# Shaping an antibody Fv against a Post-SET domain-containing protein

The target, a Post-SET domain-containing protein from an Actinomycetes bacterium, had this sequence, possibly one domain of the whole: MTGRDEKPKPAERDLLSEVNAHVHAAARRFQGVEPEPDHWEFTCECGAPDCREAVSLTLAEYEAQRAAGQPVVAPGHRRHA

The starting binder was this antibody Fv: VH: EVQLVESGGGLVQPGGSLRLSCAASGFPLEVYSIHWVRQAPGKGLEWVARITTFFGDTRYADSVKGRFTISADTSKNTAYLQMNSLRAEDTAVYYCSRSPLGGDDTFRVWGQGTLVTVSS VL: DIQMTQSPSSLSASVGDRVTITCRASQDISKYLAWYQQKPGKAPKLLIYSADRLQSGVPSRFSGSRSGTDFTLTISSLQPEDFATYYCQQSDSDLLTFGQGTKVEIK

Modelled complex:
């Protein structure tokens, strides 16, 4: 019964990664037709319970993080267990 | 270029209805939350409503709950604000804006606004 | 609803002055506060988010700080283009609220 308008909880990092994968897929389709914006807002994947920060990356930067197996995190944040 | 353009404002009598549009360009609407924020003449900013199509959810300020409905058509890249049972205090410039899908609700992109006047 | 109380409601200042504007939240909102600048006839422009982070393209003379539920916007050396109305906005709740605004006038 918890509300549908709540942002994804930070402790559920697989859901945050899925949100970012959705953003990436939609942005990649859009950028190929319309090249703006060149930065996209992703969700910080640190997993801290109260983190609601966005991370501004180009699609290439996001793709590099995924290829390196590294999470998308806000400046100074790191992945929590 | 990233842009939001509001339309549909005008003069309407109390009790009437009006539908505002917020056309987005330069980004796909479904990867952001879309908001309406209004400003009565000479007054401050008041948040009105949010839609987040990815999560399928909406939120409303208490002052408009039950009278206004926010919606979106992702195929047209456009959000809407259906305003019913309009009152004089709804007179304002209505802006649309966006916030990050999974981040903090801050407004980096704004339209230029559309004026709604509710008057006899 | 979370009430945001700005002070002062207006102030007069000269070019080069240090200006501070405060915003108090009626409850803890963590760091989820933004500051906006608005000039007459224009949409607001984001200056500061997450209490103290400077938005891209905003001059470094703008800064934000937090002490508990008290938030401060500082303009270190006021410029002619800074005469405007400033608003704080909380995003801790799904019911977003703005302060009443602070008008900064030339004097």
């Amino acid at each position: 019964m918890t509300g549908r308008d709540e942002k994804p909880k930070p402790a559920e990092r697989d859901l945050l990664s899925e949100v970012n994968a959705h953003v990436h897929a939609a942005a990649r389709r859009f950028q190929g037709v319309e090249p703006e914006p060149d930065h996209w807002e992703f969700t910080c994947e640190c997993g801290a319970p109260d983190c609601r920060e966005a991370v501004s990356l180009t699609l290439a930067e996001y793709e590099a993080q995924r290829a390196a197996g590294q999470p998308v995190v806000a400046p100074g944040h790191r992945r929590h267990a | 270029e990233v842009q939001l353009v509001e339309s549909g404002g005008g003069l309407v009598q109390p009790g009437g209805s009006l539908r505002l549009s917020c056309a987005a360009s330069g980004f796909p609407l479904e990867v952001y939350s879309i908001h309406w924020v209004r400003q009565a003449p000479g007054k401050g900013l008041e948040w009105v409503a949010r839609i987040t199509t990815f999560f399928g959810d909406t939120r409303y300020a208490d002052s408009v709950k039950g009278r206004f409905t926010i919606s979106a058509d992702t195929s047209k890249n456009t959000a809407y604000l259906q305003m019913n049972s309009l009152r004089a205090e709804d007179t304002a410039v209505y802006y649309c804006s966006r916030s990050p899908l999974g981040g903090d609700d801050t407004f980096r992109v704004w339209g230029q606004g559309t004026l709604v006047t509710v008057s006899s | 609803d979370i009430q945001m109380t700005q002070s002062p409601s207006s102030l007069s200042a000269s070019v080069g002055d240090r200006v501070t504007i405060t915003c108090r939240a009626s409850q803890d909102i963590s760091k989820y506060l933004a500051w906006y600048q608005q000039k007459p006839g224009k949409a607001p422009k984001l200056l500061i988010y997450s209490a103290d982070r400077l938005q891209s393209g905003v001059p470094s003379r703008f800064s934000g700080s937090r002490s508990g539920t008290d938030f401060t916007l500082t303009i270190s050396s006021l410029q002619p283009e800074d005469f405007a109305t400033y608003y704080c906005q909380q995003s801790d709740s799904d019911l977003l609220t703005f302060g009443q605004g602070t008008k900064v006038e030339i004097k």

The site took in a helical face of the target from L15 to F30, strand residues W40 to T43 and A54, a loop from D50 to E53, and the N-terminus. All structures and binding effects here were predicted, and none was measured. Residues are numbered sequentially along each chain, not by an antibody scheme. Each mutant was built on the best design so far, the incumbent, and compared with it.

## CDR-H3 and the light-chain loops

With heavy-chain G102M, affinity for the target was predicted to increase. The starting Fv had no reliable pose, so there were no earlier contacts to compare. In the mutant, this CDR-H3 methionine lay against L16 and V19 of the target helix. A flexible, nonpolar side chain suits such aliphatic residues, and it probably gave the loop an anchor that glycine could not. The mutant became the incumbent.

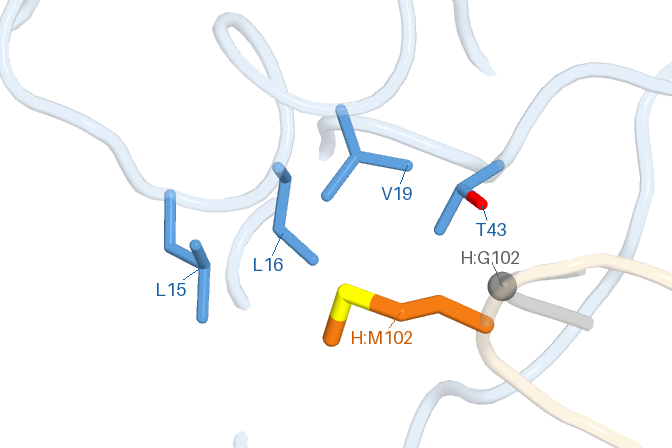
Heavy-chain G102M near target L15, L16, V19 and T43, with the old side chain gray, the new one orange and target residues blue. These views use one predicted model apiece and draw its polar contacts as dashes; the text counts only contacts that most of the models share.

Predicted affinity for heavy-chain D104S with light-chain D92W improved. Heavy-chain S104 kept the aspartate's main-chain hydrogen bond with target R52 and added packing against it. In CDR-L3, D92 had made a salt bridge and a backbone hydrogen bond to that arginine, whereas the tryptophan rested on target D50 and R52. The pose shifted, bringing heavy-chain P100 and R108 against target E41. A broad ring may suit this loop better than a charge, though the two changes were not separated. Both were kept.

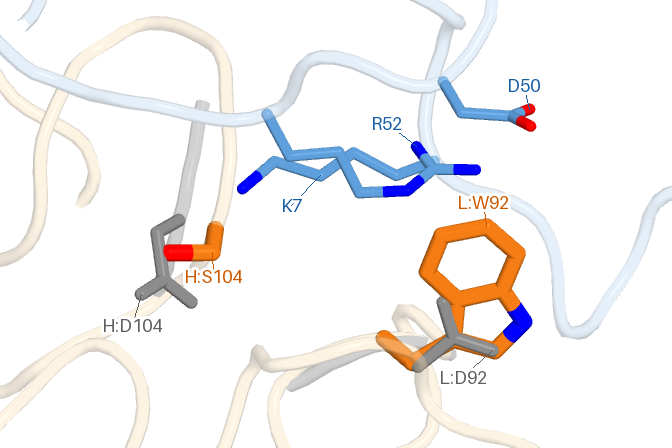
Light-chain D92W and heavy-chain D104S with target K7, D50 and R52, the old binder laid onto the new pose.

The light-chain D52S variant was predicted to bind about equally well. Neither residue at this CDR-L2 position made lasting contact with the target, and the incumbent stayed.

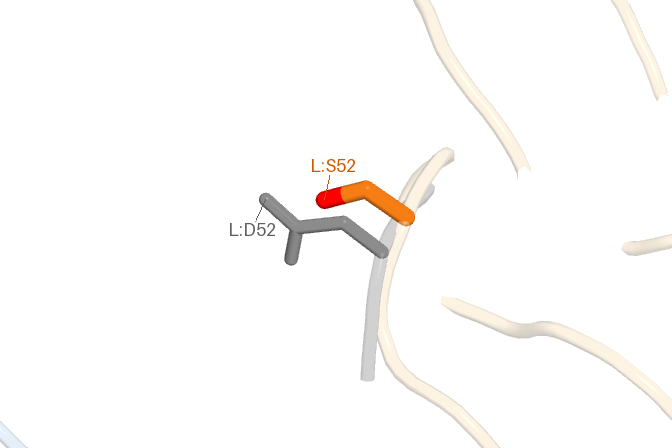
Light-chain D52S, with no target residue close enough to draw.

The binder with heavy-chain D105G and light-chain L95P was expected to bind more avidly than the incumbent. D105 in CDR-H3 gave up a salt bridge with target K7, and neither the glycine nor either residue at CDR-L3 position 95 held a steady contact. The pose moved again: heavy-chain E30 gained packing and a backbone hydrogen bond to target H22, and heavy-chain F54 met target V19. Glycine frees a backbone and proline restricts it, so altered loop shapes may have seated the heavy chain better on the helix. The pair was carried forward.

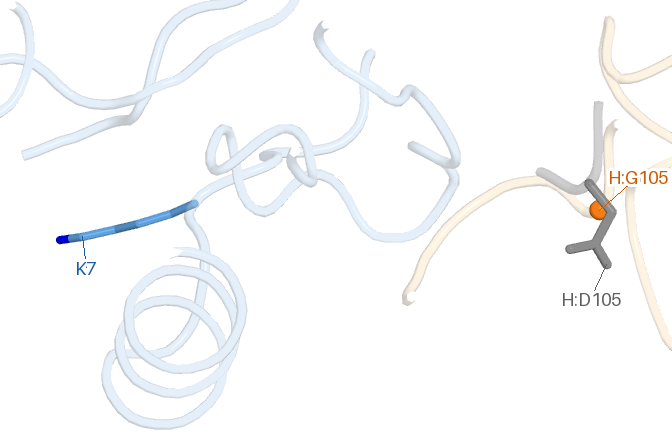
Heavy-chain D105G and target K7.

## Along the helix, strand and loop

For heavy-chain G26Y/F54D, computed binding was lower. Position 26 in CDR-H1 only grazed the target, before and after. F54 in CDR-H2 had covered target V19 and H22, but the aspartate held neither. Heavy-chain E30 also lost target H22, and heavy-chain M102 lost target L16. Putting a carboxylate where a ring had covered a valine was the likelier cause, and the mutant was dropped.

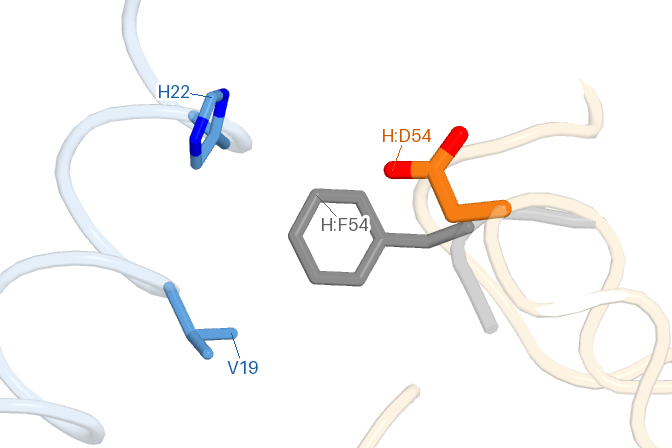
Heavy-chain F54D beside target V19 and H22.

With heavy-chain R108L, affinity was predicted to stay put. The CDR-H3 arginine had packed against target E41 and formed a salt bridge with it, while leucine made no stable contact. The ion pair was apparently worth little, as is common when water competes for the charges. The incumbent kept R108.

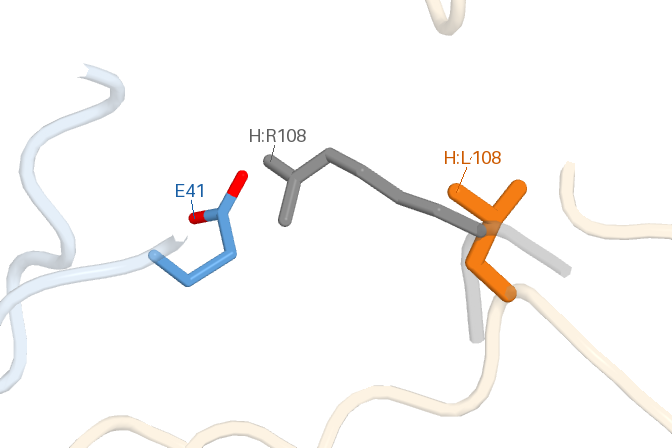
Heavy-chain R108L and target E41.

Modelled affinity for light-chain Y32E was compromised. This CDR-L1 tyrosine had lain against target R52 and E53, hydrogen bonding to the backbone of the first and also to the second. Glutamate retained only the R52 packing. Light-chain R53 found a salt bridge with target E53, but light-chain W92 left target D50 and heavy-chain V31 left target W40. The tyrosine seemed to brace more than its own corner of the interface, and it stayed.

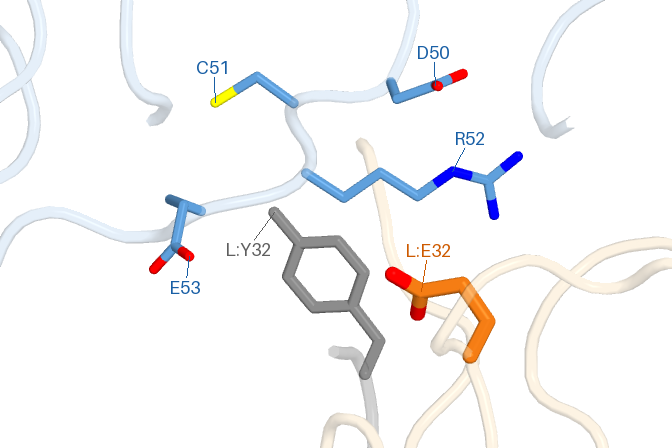
Light-chain Y32E at the target loop of D50, C51, R52 and E53.

The heavy-chain E30D/G103Y variant was predicted to bind about as well as the incumbent. In CDR-H1, the shorter aspartate kept the backbone hydrogen bond to target H22 but lost packing on H22 and A26. In CDR-H3, tyrosine reached target L16, T43 and R52, where glycine had only brushed R52. Meanwhile, the hydrogen bonds from heavy-chain S104 to target R52 and from light-chain Y32 to target E53 disappeared. Gains and losses may have cancelled, and neither change was taken up.

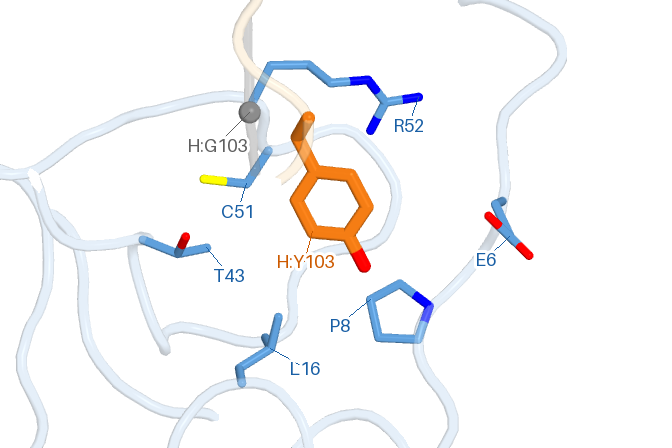
Heavy-chain G103Y among target E6, P8, L16, T43, C51 and R52.

The binder with heavy-chain F55M/P100I was expected to hold the target more tightly than the incumbent. CDR-H2 position 55 traded its contact with target V19 for one with L15, while isoleucine in CDR-H3 sat on target E41 and A54 as proline had. Heavy-chain M102 moved from target L16 to L15 and gained a backbone hydrogen bond to target T43. Removing the proline may have let the loop settle against the strand, or the new methionine may have fitted the helix better. The two went forward together.

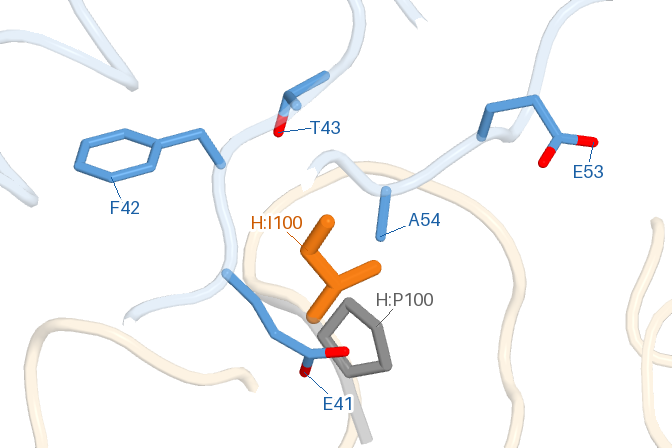
Heavy-chain P100I with target E41, F42, T43, E53 and A54.

## The aromatic residues and their neighbours

For light-chain Y32F/W92Y, predicted binding fell. Phenylalanine still touched target R52 but lost the tyrosine's hydrogen bonds and its packing on target E53. Y92 kept a backbone hydrogen bond to target R52, but not the tryptophan's packing on D50 and R52 or its main-chain bond with target M1. In the shifted pose, heavy-chain M102 regained target L16 but lost T43, and heavy-chain V31 and S104 lost their links to target W40 and R52 respectively. Both the hydroxyl and the larger ring may have mattered, and the incumbent retained them.

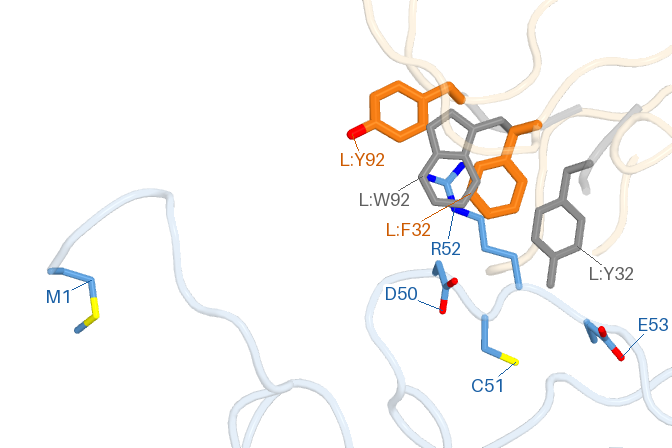
Light-chain Y32F/W92Y with target M1, D50, C51, R52 and E53.

With heavy-chain V31F and light-chain S50K, affinity was predicted to decrease sharply. Locally, each gained contacts. The CDR-H1 phenylalanine added target A26 and A27 to the valine's V23 and W40, and the CDR-L2 lysine packed and paired with target E53, which serine had hardly reached. Yet three heavy-chain interactions went: the E30 hydrogen bond to target H22, I100 on target E41, and M102 on target L15. The ring may have been too large for the space between helix and strand, although the lysine could also have been responsible. Both were discarded.

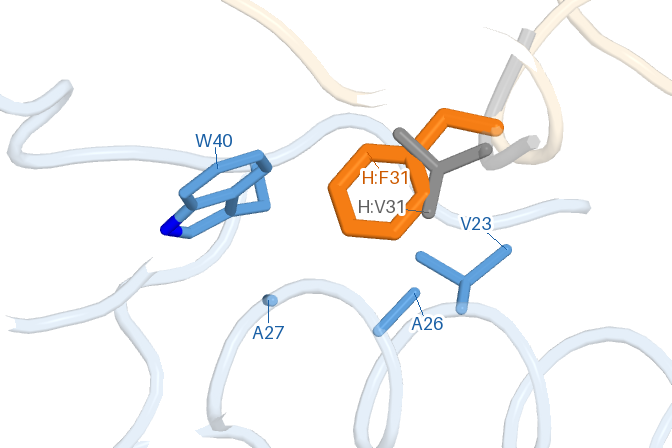
Heavy-chain V31F against target V23, A26, A27 and W40.

Computed affinity for light-chain R53K was essentially unaltered. The change preserved the charge at a CDR-L2 position where neither side chain consistently met the target, and it was not adopted.

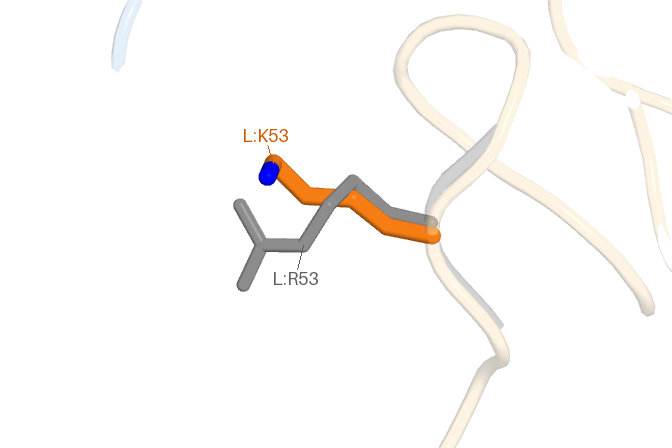
Light-chain R53K, with no target residue within drawing distance.

The heavy-chain F27L/F54S variant was predicted to bind worse. Either residue at CDR-H1 position 27 merely skimmed target F30. S54 still touched target H22 but no longer V19, while heavy-chain E30 lost target H22 and heavy-chain M102 lost target L15. Serine is uncharged, so the resemblance to F54D suggested that the missing ring was the common problem, although both mutants carried a second change. The incumbent stood.

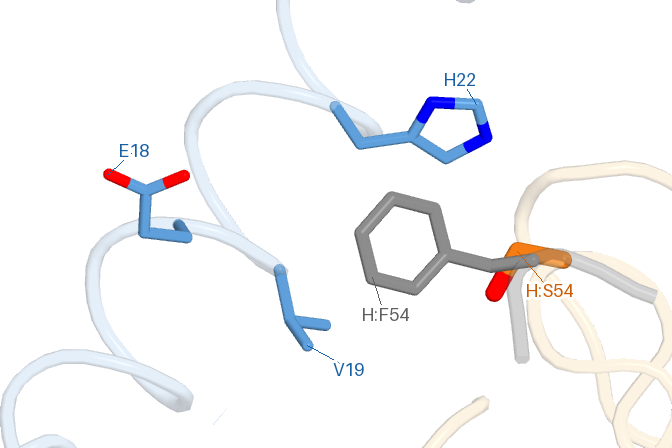
Heavy-chain F54S near target E18, V19 and H22.

The binder with heavy-chain R59L and light-chain Y32M was expected to bind far less avidly than the incumbent. CDR-H2 position 59 had no persistent contact in either form. Like glutamate and phenylalanine, methionine at light-chain 32 kept only the packing on target R52. Light-chain W92 lost its packing on that arginine, heavy-chain V31 again left target W40, and the backbone bond to target T43 passed from heavy-chain M102 to L101. Losing the tyrosine plausibly explained a decline, but the contacts did not explain why this one was so large. The pair was rejected.

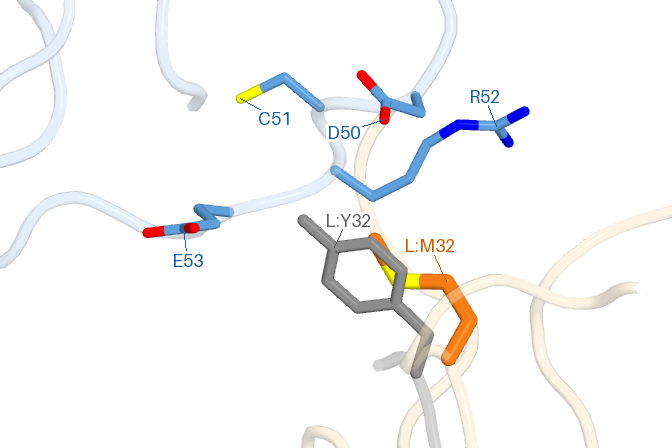
Light-chain Y32M beside target D50, C51, R52 and E53.

## CDR-L2 and the target's N-terminus

For light-chain D52S, now on the newer incumbent, modelled binding was steady. The position again stayed clear of the target. Heavy-chain M102 picked up a contact with target M1 to no evident benefit, and the aspartate remained.

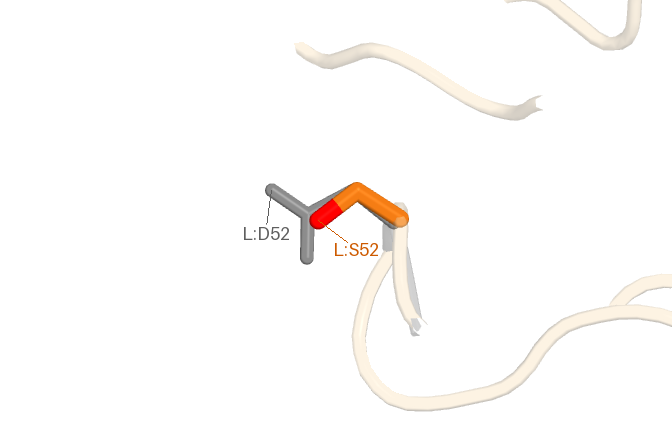
Light-chain D52S, with no target residue near enough to show.

With heavy-chain G26R and light-chain D94T, affinity was predicted to stay about the same. The CDR-H1 arginine formed a salt bridge with target E34, where glycine had just grazed F30. The CDR-L3 threonine exchanged packing on target T2 for hydrogen bonds to target D5, and heavy-chain M102 lost target L15. The new polar contacts brought no net gain, so the incumbent was retained.

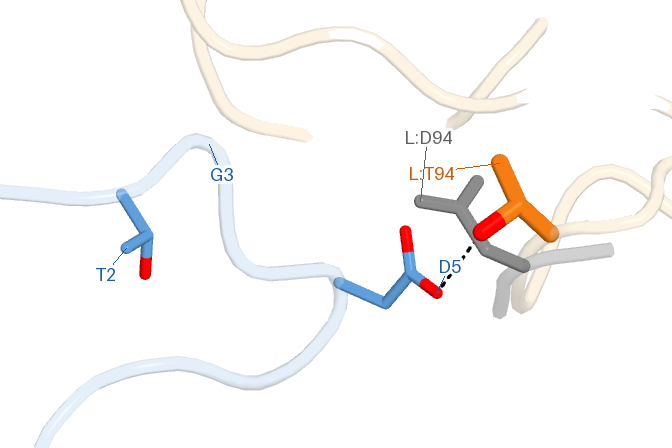
Light-chain D94T with target T2, G3 and D5.

## The whole interface

The best design carried heavy-chain F55M/P100I/G102M/D104S/D105G and light-chain D92W/L95P. It was predicted to bind far better than the start, with moderate confidence in its interface.

Its sequence was: VH: EVQLVESGGGLVQPGGSLRLSCAASGFPLEVYSIHWVRQAPGKGLEWVARITTFMGDTRYADSVKGRFTISADTSKNTAYLQMNSLRAEDTAVYYCSRSILMGSGTFRVWGQGTLVTVSS VL: DIQMTQSPSSLSASVGDRVTITCRASQDISKYLAWYQQKPGKAPKLLIYSADRLQSGVPSRFSGSRSGTDFTLTISSLQPEDFATYYCQQSWSDPLTFGQGTKVEIK

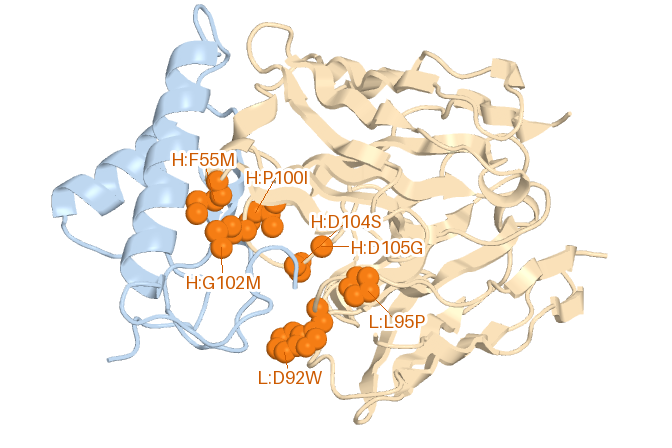
The final complex, with the target pale blue, the binder pale orange and side chains that differ from the start as orange spheres.

On the target helix, the predictions favored nonpolar cover for L15, V19 and H22, supplied by heavy-chain F54, M55, L101 and M102. Only M102 was tested as a single change. A compact heavy-chain V31 fitted against target V23 and W40, and heavy-chain I100 lay on target E41 and A54, with the M102 backbone bonded to target T43.

At the target loop around R52, they favored aromatic side chains backed by hydrogen bonds. Light-chain Y32 offered both ring and hydroxyl, and every mutant that replaced it fared worse. Light-chain W92 covered target D50 and R52, while heavy-chain S104 held R52 through the main chain.

They argued against replacing light-chain Y32 and, less directly, against small polar residues at heavy-chain 54 or extra bulk at heavy-chain 31. Salt bridges were a poor guide, since several were lost without a net penalty and others appeared without a net gain. What the predictions favored was a fit that kept helix, strand and loop engaged at once.